# Nanobody substitutions against a Myxococcia ferredoxin-type domain protein

The target was a Myxococcia protein annotated as containing a 4Fe-4S ferredoxin-type domain, and the sequence used may represent just one domain. The site combined two stretches of helix and loop, rich in cysteines and acidic residues.

Target sequence: MNKLARMFKLGLAYTVALFTAFASLPACDDLEAAYDCNQICNRYQECLDDDYDTSACASRCRDDAENDNFADQAEDCQACIDDRSCVDATFGCAAECAAIVP

Starting nanobody, 124 residues: DVQLVESGGGLVQPGGSLRLSCAYSGSGIKLYAADWYRQAPGKERELVAGIEVYGANRADSTNYADSVKGRFTISRDSAKNTVYLQMNSLKPEDTAVYYCNALLRVGVVIENYWGQGTQVTVSS

Predicted starting complex, target first:
């Protein structure tokens, strides 16, 4: 009785912890998308337009990144602009970044 | 309209220092790159120092002619829309007209602009 009840409690607690951990794992993808979105939006302001609203850009980008295809586009854009100068990113990354910034 | 104005030239003794400024102005203007050139009488214009803008996440890239490495420093201040050339340990052979070239973005237009030049004379 006690051994079986303890096994069920452990199994339920493990299952709840696993579901909780699984639900928390998608939050890591949200943090990666938020990072990419912030980097793209901030870089656009710094390289192209001082008046660009980076907060609105980042919020829009994070919302759109709930779609996996858009999140992949944001990741590709960030990877393209990283380690590039403003001029190289502006000319070389336009296609990768077109879905996120003008 | 875009304007690019150099200043800070003058007469200085050998071993002295000068700081050249290259101020750019225009609505919504962004600096992408800047170079300092110099031209001495009877010589071709030569590149002295260059800076390329990377943005907030990265340090800018700089480069120098071998003849000025360790003595000259290129920098920028985006809040003042100005590029600087700090020239230390000046030699008579640094005597030249110094020109700023800036790659500037205004709206969708990206072009190089030249200043009129500023004279630097290093003499006893």
């Amino acid at each position: 009785m006690n051994k079986l009840a303890r096994m069920f409690k452990l199994g339920l607690a493990y299952t709840v912890a696993l579901f909780t951990a699984f639900a928390s794992l998608p939050a890591c993808d949200d943090l990666e998308a938020a990072y990419d979105c912030n980097q793209i939006c901030n870089r656009y302001q710094e390289c192209l337009d001082d008046d660009y609203d980076t907060s609105a850009c980042a919020s829009r980008c994070r919302d759109d990144a709930e779609n996996d295809n858009f999140a992949d586009q944001a990741e590709d854009c960030q990877a393209c602009i990283d380690d590039r100068s403003c001029v190289d990113a502006t000319f070389g990354c336009a296609a990768e970044c077109a879905a996120i910034v003008p | 309209d875009v304007q690019l104005v150099e200043s800070g030239g003058g007469l200085v003794q050998p071993g002295g220092s000068l700081r050249l400024s290259c101020a750019y102005s225009g609505s919504g203007i962004k600096l992408y790159a800047a170079d300092w050139y110099r031209q001495a009488p009877g010589k071709e214009r030569e590149l002295v120092a260059g800076i390329e803008v990377y943005g907030a996440n990265r340090a800018d890239s700089t480069n120098y002619a071998d003849s000025v490495k360790g003595r000259f420093t290129i920098s920028r201040d985006s809040a003042k829309n100005t590029v600087y050339l700090q020239m230390n340990s000046l030699k008579p052979e640094d005597t030249a007209v110094y020109y700023c070239n800036a790659l500037l973005r205004v709206g969708v237009v990206i072009e190089n602009y030249w200043g009129q030049g500023t004279q630097v004379t290093v003499s006893s």

All structures and binding effects here were computed, not measured. Numbering runs sequentially along each chain.

The site spanned target Gln39 to Asp50 and Ile81 to Phe91. The nanobody's CDR1 met it around Cys47, CDR2 bridged both stretches, and CDR3 touched Leu48, Val87 and Phe91. Each variant was built from and compared with the incumbent, the best design so far.

## Y32N+E52Q+R105W

Y32N+E52Q+R105W underperformed badly in silico and yielded no reliable binding geometry. Binder Tyr32 had hydrogen-bonded to target Thr90 and the Cys47 backbone, Glu52 had bonded to Ser85, and Arg105 had rested on Leu48. Glutamine removed a charge near target Asp88, but any benefit was hidden in the combination.

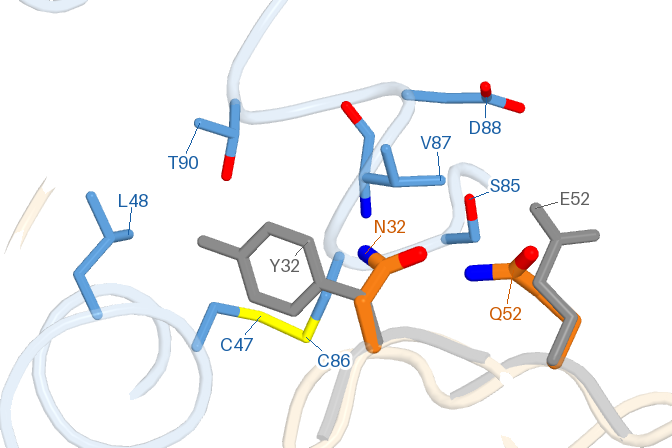
Y32N and E52Q overlaid on the earlier pose near target Cys47, Ser85 and Asp88, with old side chains gray, new ones orange and target residues blue. In every panel, a dashed line is a polar contact in that particular model; the text counts only contacts that most of the models share.

## Y54P+N57D+L103Y

Predicted affinity fell sharply with Y54P+N57D+L103Y, and the placement became uncertain. Binder Tyr54 had lain against target Arg84 and Ser85, with a backbone hydrogen bond to Arg43. Asn57 had bonded to Gln39, and Leu103 had touched Val87. Proline may have distorted CDR2, although no substitution was isolated.

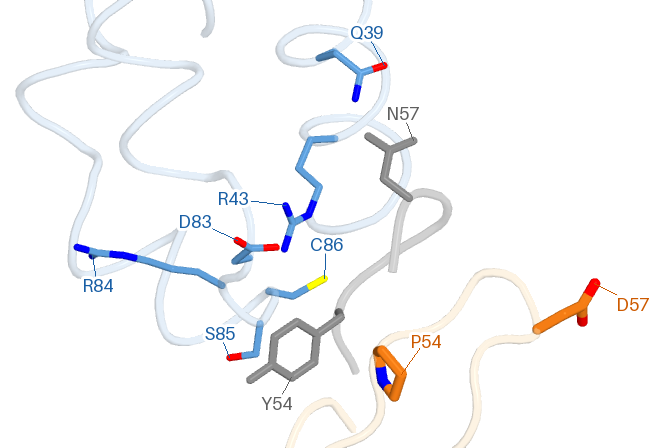
Y54P and N57D near target Gln39, Arg43 and Arg84.

## I29R+Y54F+L103S

I29R+Y54F+L103S also underperformed heavily in silico, leaving no trustworthy complex. Binder Ile29 had made no stable target contact, so arginine might have disturbed CDR1 itself. Losing the Tyr54 hydroxyl or the Leu103 packing against target Val87 could also have contributed.

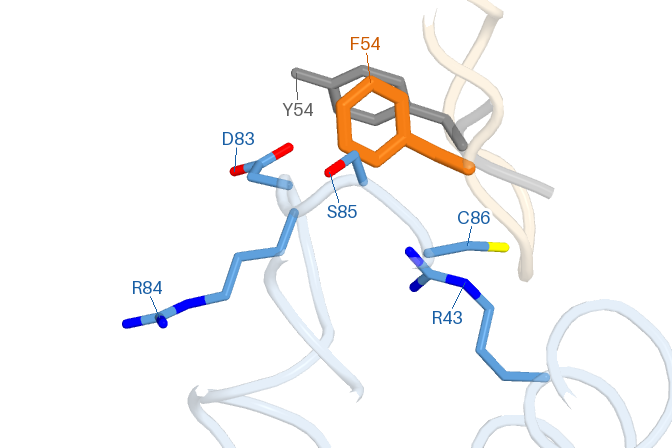
Y54F superimposed on the earlier pose beside target Arg84 and Ser85.

## G55V

With G55V alone, predicted affinity fell. Binder Gly55 had only grazed target Glu46 and Cys86, and valine could not be placed reliably. Branching so close to the backbone may have suited this loop poorly.

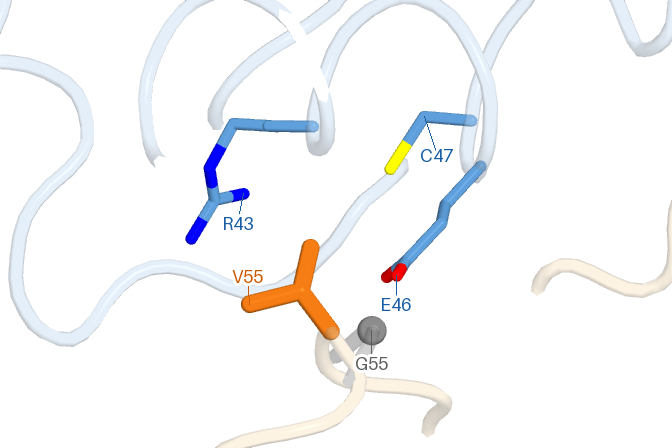
G55V beside target Arg43, Glu46 and Cys47.

## Y32W+L103S+I110G

Y32W+L103S+I110G left predicted affinity essentially unchanged, so the incumbent stayed. Binder Trp32 kept the hydrogen bond to the target Cys47 backbone, lost the one to Thr90, and spread across Leu48, Cys86, Val87, Thr90 and Phe91. Ser103 and Gly110 gave up their predecessors' contacts with Val87 and Phe91. The larger ring plausibly compensated by covering the same hydrophobic patch.

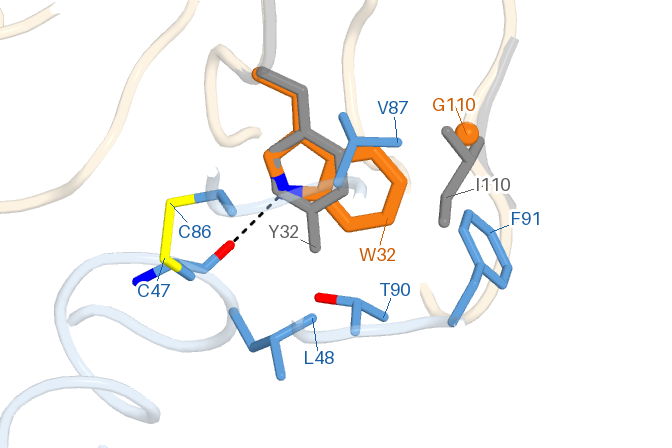
Y32W and I110G near target Leu48, Val87 and Phe91.

## Y32L+Y54Q+G55K

A steep fall in predicted affinity followed Y32L+Y54Q+G55K, with no dependable pose. The binder lost the aromatic rings that had covered target Cys86 and Val87 (Tyr32) and Arg84 and Ser85 (Tyr54), while lysine replaced the tiny Gly55. Their separate effects were unresolved.

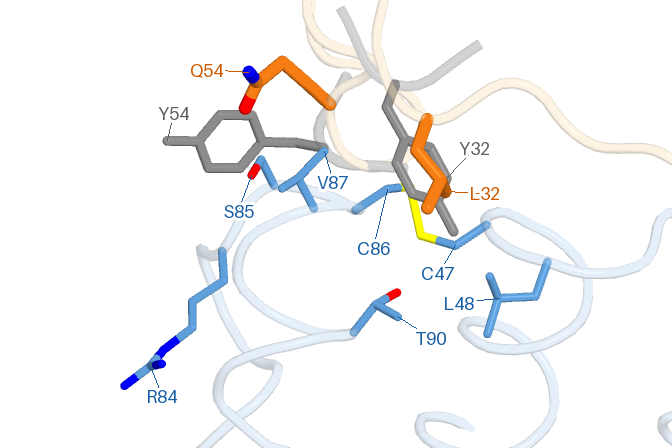
Y32L and Y54Q near target Cys47, Arg84 and Val87.

## K30R+Y54P+A56P

K30R+Y54P+A56P underperformed by a wide margin in silico and docked unconvincingly. Arginine preserved the charge that binder Lys30 had paired with target Asp50. The prolines seemed likelier culprits: they restrict the backbone and cannot donate hydrogen bonds, and binder Tyr54 and Ala56 had bonded through their backbones to target Arg43 and Glu46.

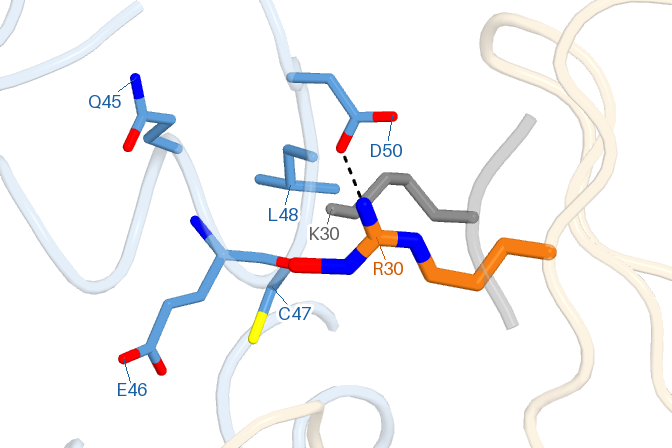
K30R near target Glu46, Leu48 and Asp50.

## Y32I+R105F+I110Y

Predicted affinity dropped steeply for Y32I+R105F+I110Y, and the interface was unresolved. Isoleucine could not supply the side-chain hydrogen bonds of binder Tyr32, while new rings replaced residues that had touched target Leu48 and Phe91. The contacts did not reveal which change mattered.

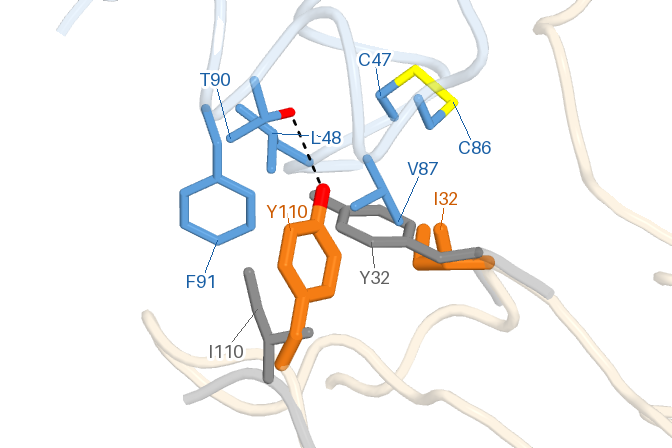
Y32I and I110Y near target Cys47, Thr90 and Phe91.

## G55W+A56S+R58K

G55W+A56S+R58K outperformed the incumbent by a wide margin in silico and replaced it. Where glycine had offered almost nothing, binder Trp55 nestled against target Gln39, Arg43, Glu46, Cys47, Ile81 and Cys86 and hydrogen-bonded to the Arg84 backbone. Its flat indole apparently filled a hollow between the two stretches.

Binder Ser56 kept the backbone bond to target Glu46 but lost alanine's packing there. Lys58 formed salt bridges with Asp82 and Asp83, whereas arginine had reached only Asp83. The backbone bond from binder Tyr54 to target Arg43 disappeared. Trp55 looked influential, but this variant could not apportion the gain.

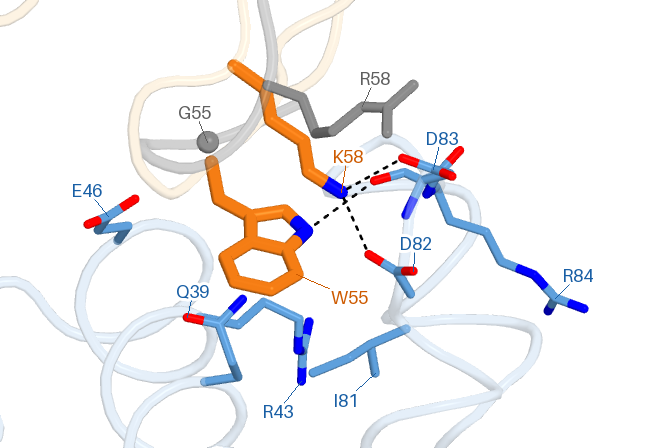
G55W and R58K among target Arg43, Ile81, Asp82, Asp83 and Arg84.

## Y54E

Y54E alone sent predicted affinity sharply down and left no credible pose. Binder Tyr54 had rested on target Arg84 and Ser85. Glutamate might seem a partner for arginine, but it removed the ring and added negative charge to the binder near an aspartate-rich loop. Either could explain the loss.

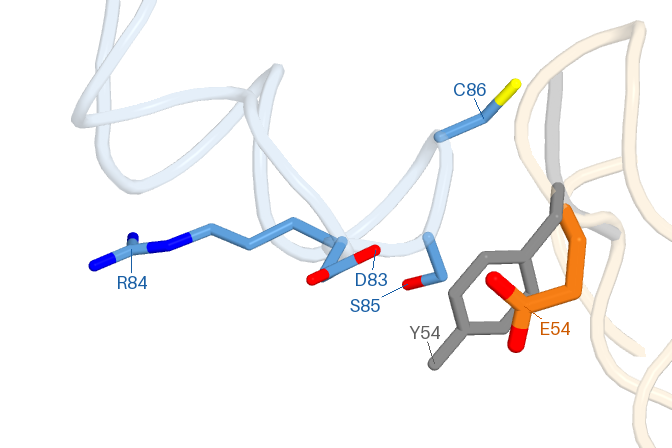
Y54E beside target Asp83, Arg84 and Ser85.

## E52K+Y54L+I110R

In silico, E52K+Y54L+I110R underperformed severely, with an uncertain binding mode. Lysine might have complemented target Asp88, but it replaced binder Glu52, which had bonded to Ser85. The Tyr54 ring went too, and a charged arginine replaced Ile110 beside hydrophobic target Phe91.

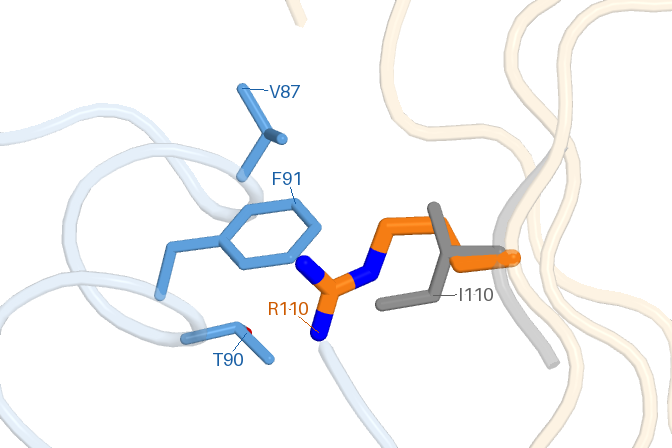
I110R overlaid on the earlier pose near target Val87, Thr90 and Phe91.

## K30L+V53A+K58D

Predicted affinity fell far with K30L+V53A+K58D, and no convincing complex emerged. Binder Lys30 could no longer pair with target Asp50, and Asp58 probably faced repulsion from Asp82 and Asp83. Binder Val53 had bonded to target Cys86 through its backbone, which alanine could in principle still do.

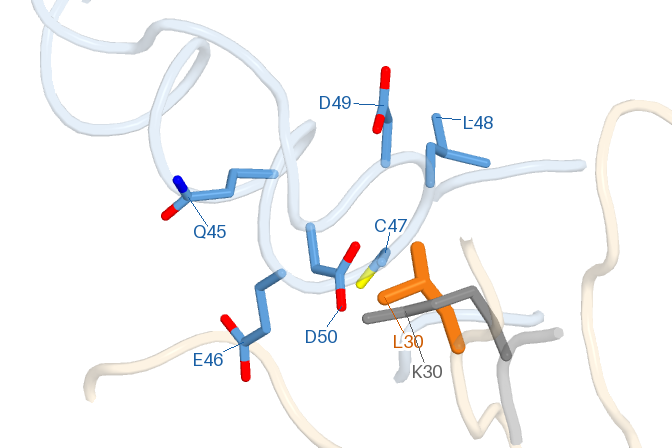
K30L near target Glu46, Leu48 and Asp50.

## Y54F+K58D+I110W

Y54F+K58D+I110W greatly underperformed in silico and lacked a dependable pose. Reversing the charge of binder Lys58 beside target Asp82 and Asp83 was again a plausible cause. The missing Tyr54 hydroxyl and the extra bulk beside target Phe91 could not be judged separately.

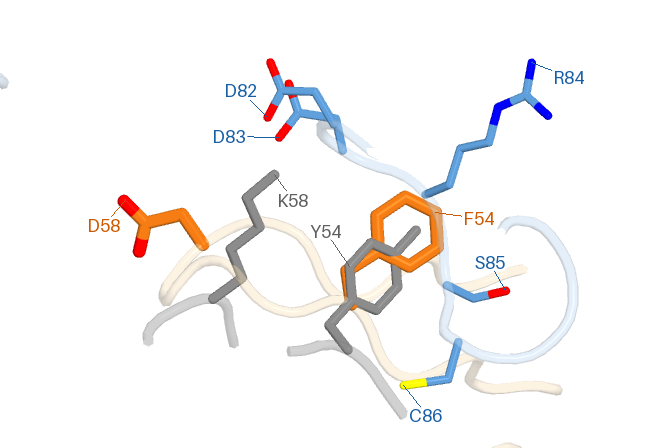
Y54F and K58D along target Asp82, Asp83, Arg84 and Ser85.

## W55I+S56T+R105H

W55I+S56T+R105H brought a large fall in predicted affinity and an unreliable placement. Isoleucine offered neither the breadth of binder Trp55 nor a side-chain donor for the target Arg84 backbone. Threonine added branching beside target Glu46, and histidine shortened the reach toward Leu48, so the cause remained ambiguous.

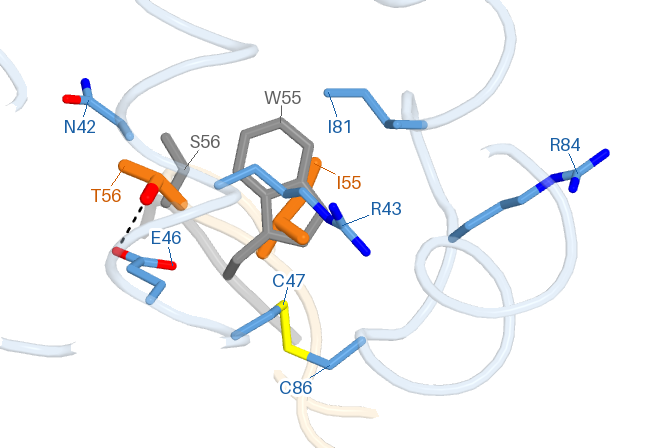
W55I and S56T near target Arg43, Glu46 and Ile81.

## W55N

The single substitution W55N underperformed in silico. Of tryptophan's partners, binder Asn55 retained only target Arg43. New hydrogen bonds from binder Ser56 to target Glu46 and from Asn57 to Gln39 did not compensate. This isolated comparison supported a real role for the indole in the model.

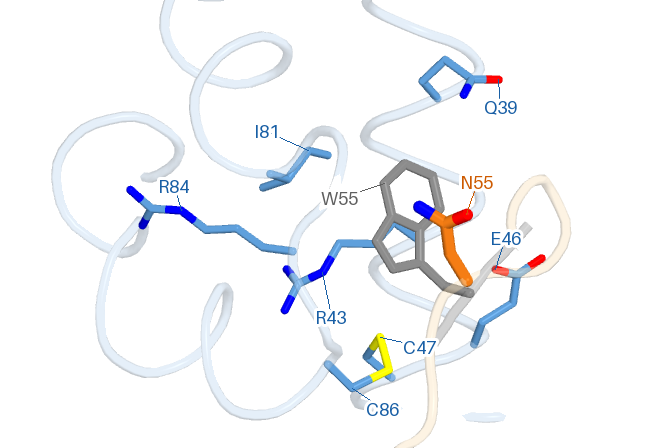
W55N among target Arg43, Cys47, Ile81 and Cys86.

## R105L

Predicted affinity rose with R105L, which became the incumbent. Binder Leu105 leaned on target Leu48, just as arginine had. Leucine may have made that nonpolar contact without the cost of partly burying an unpaired charge, though the unchanged contacts did not establish why it helped.

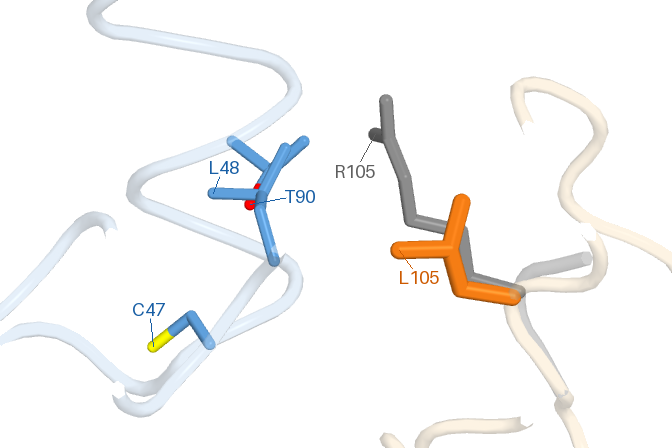
R105L near target Cys47, Leu48 and Thr90.

## S56A+K58N+L103K

S56A+K58N+L103K substantially underperformed in silico, and its pose was doubtful. Alanine had already supported the binder's backbone bond to target Glu46 in the starting design. Likelier problems were neutral Asn58, unable to form salt bridges with target Asp82 and Asp83, and charged Lys103 beside target Val87.

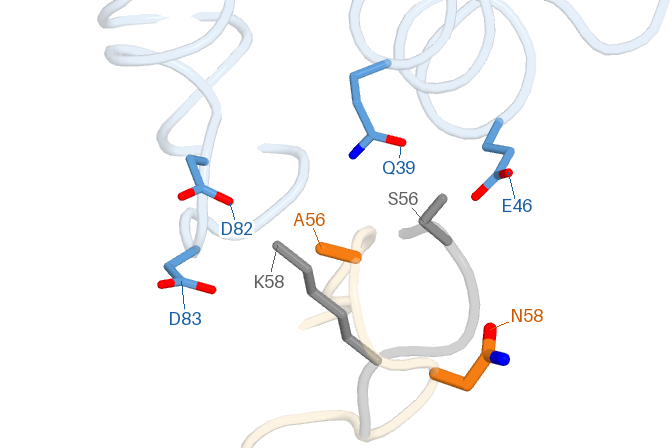
S56A and K58N superimposed on the earlier pose near target Glu46, Asp82 and Asp83.

## Y32L+L105R+G107R

Y32L+L105R+G107R outperformed the incumbent in silico and was carried forward. Binder Leu32 touched only target Leu48, giving up tyrosine's hydrogen bonds and its packing on Cys86, Val87 and Thr90. The restored Arg105 still lay against Leu48 but now also hydrogen-bonded to that residue's backbone and to target Tyr44.

The smaller Leu32 may have made room for those bonds, which would explain why arginine fared differently beside Tyr32. Binder Arg107 made no stable contact, though its charge might have suited the acidic surface. None of these substitutions was tested alone.

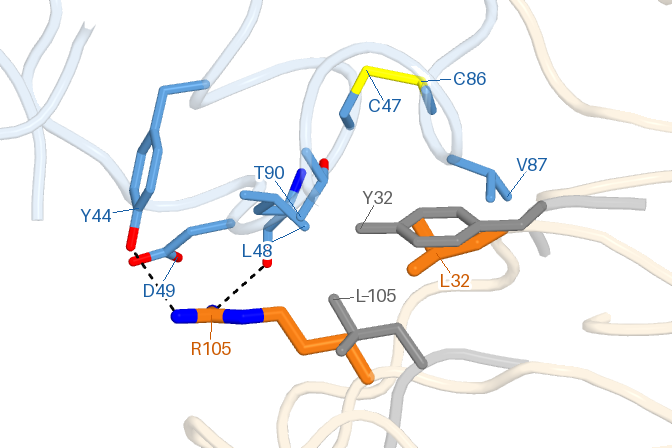
Y32L and L105R near target Tyr44, Cys47 and Leu48.

## The resulting design

The best design overall carried Y32L+G55W+A56S+R58K+G107R. Its predicted affinity was far above that of the start, and its interface was modelled with confidence.

Final sequence: DVQLVESGGGLVQPGGSLRLSCAYSGSGIKLLAADWYRQAPGKERELVAGIEVYWSNKADSTNYADSVKGRFTISRDSAKNTVYLQMNSLKPEDTAVYYCNALLRVRVVIENYWGQGTQVTVSS

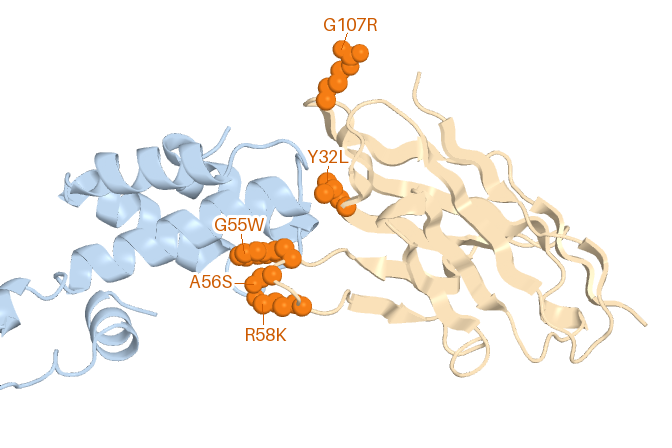
The final complex, with the target pale blue, the binder pale orange and side chains that differ from the start as orange spheres.

## What the predictions favored

CDR2 carried much of the modelled interface. The predictions favored tryptophan at binder position 55, between target Arg43, Cys47, Ile81 and Cys86, and tyrosine at 54 against Arg84 and Ser85. Every variant replacing Tyr54 fared much worse, although only glutamate was tested alone. Binder Val53 and Ser56 supplied backbone bonds to target Cys86 and Glu46, and Glu52 bonded to Ser85.

Positive side chains appeared to suit the acidic patches, with binder Lys30 at target Asp50 and Lys58 at Asp82 and Asp83. Around target Leu48, the favored binder residues depended on context: Leu105 alongside Tyr32, or hydrogen-bonding Arg105 alongside Leu32 and Arg107. Binder Leu103 and Ile110 covered target Val87 and Phe91, but seemed dispensable when Trp32 was present.

The predictions argued against glutamate at binder position 54 and valine or asparagine at 55. More tentatively, because the evidence came from combined substitutions, they disfavored prolines in CDR2, loss of positive charge at 30 or 58, and charged side chains at 103 or 110.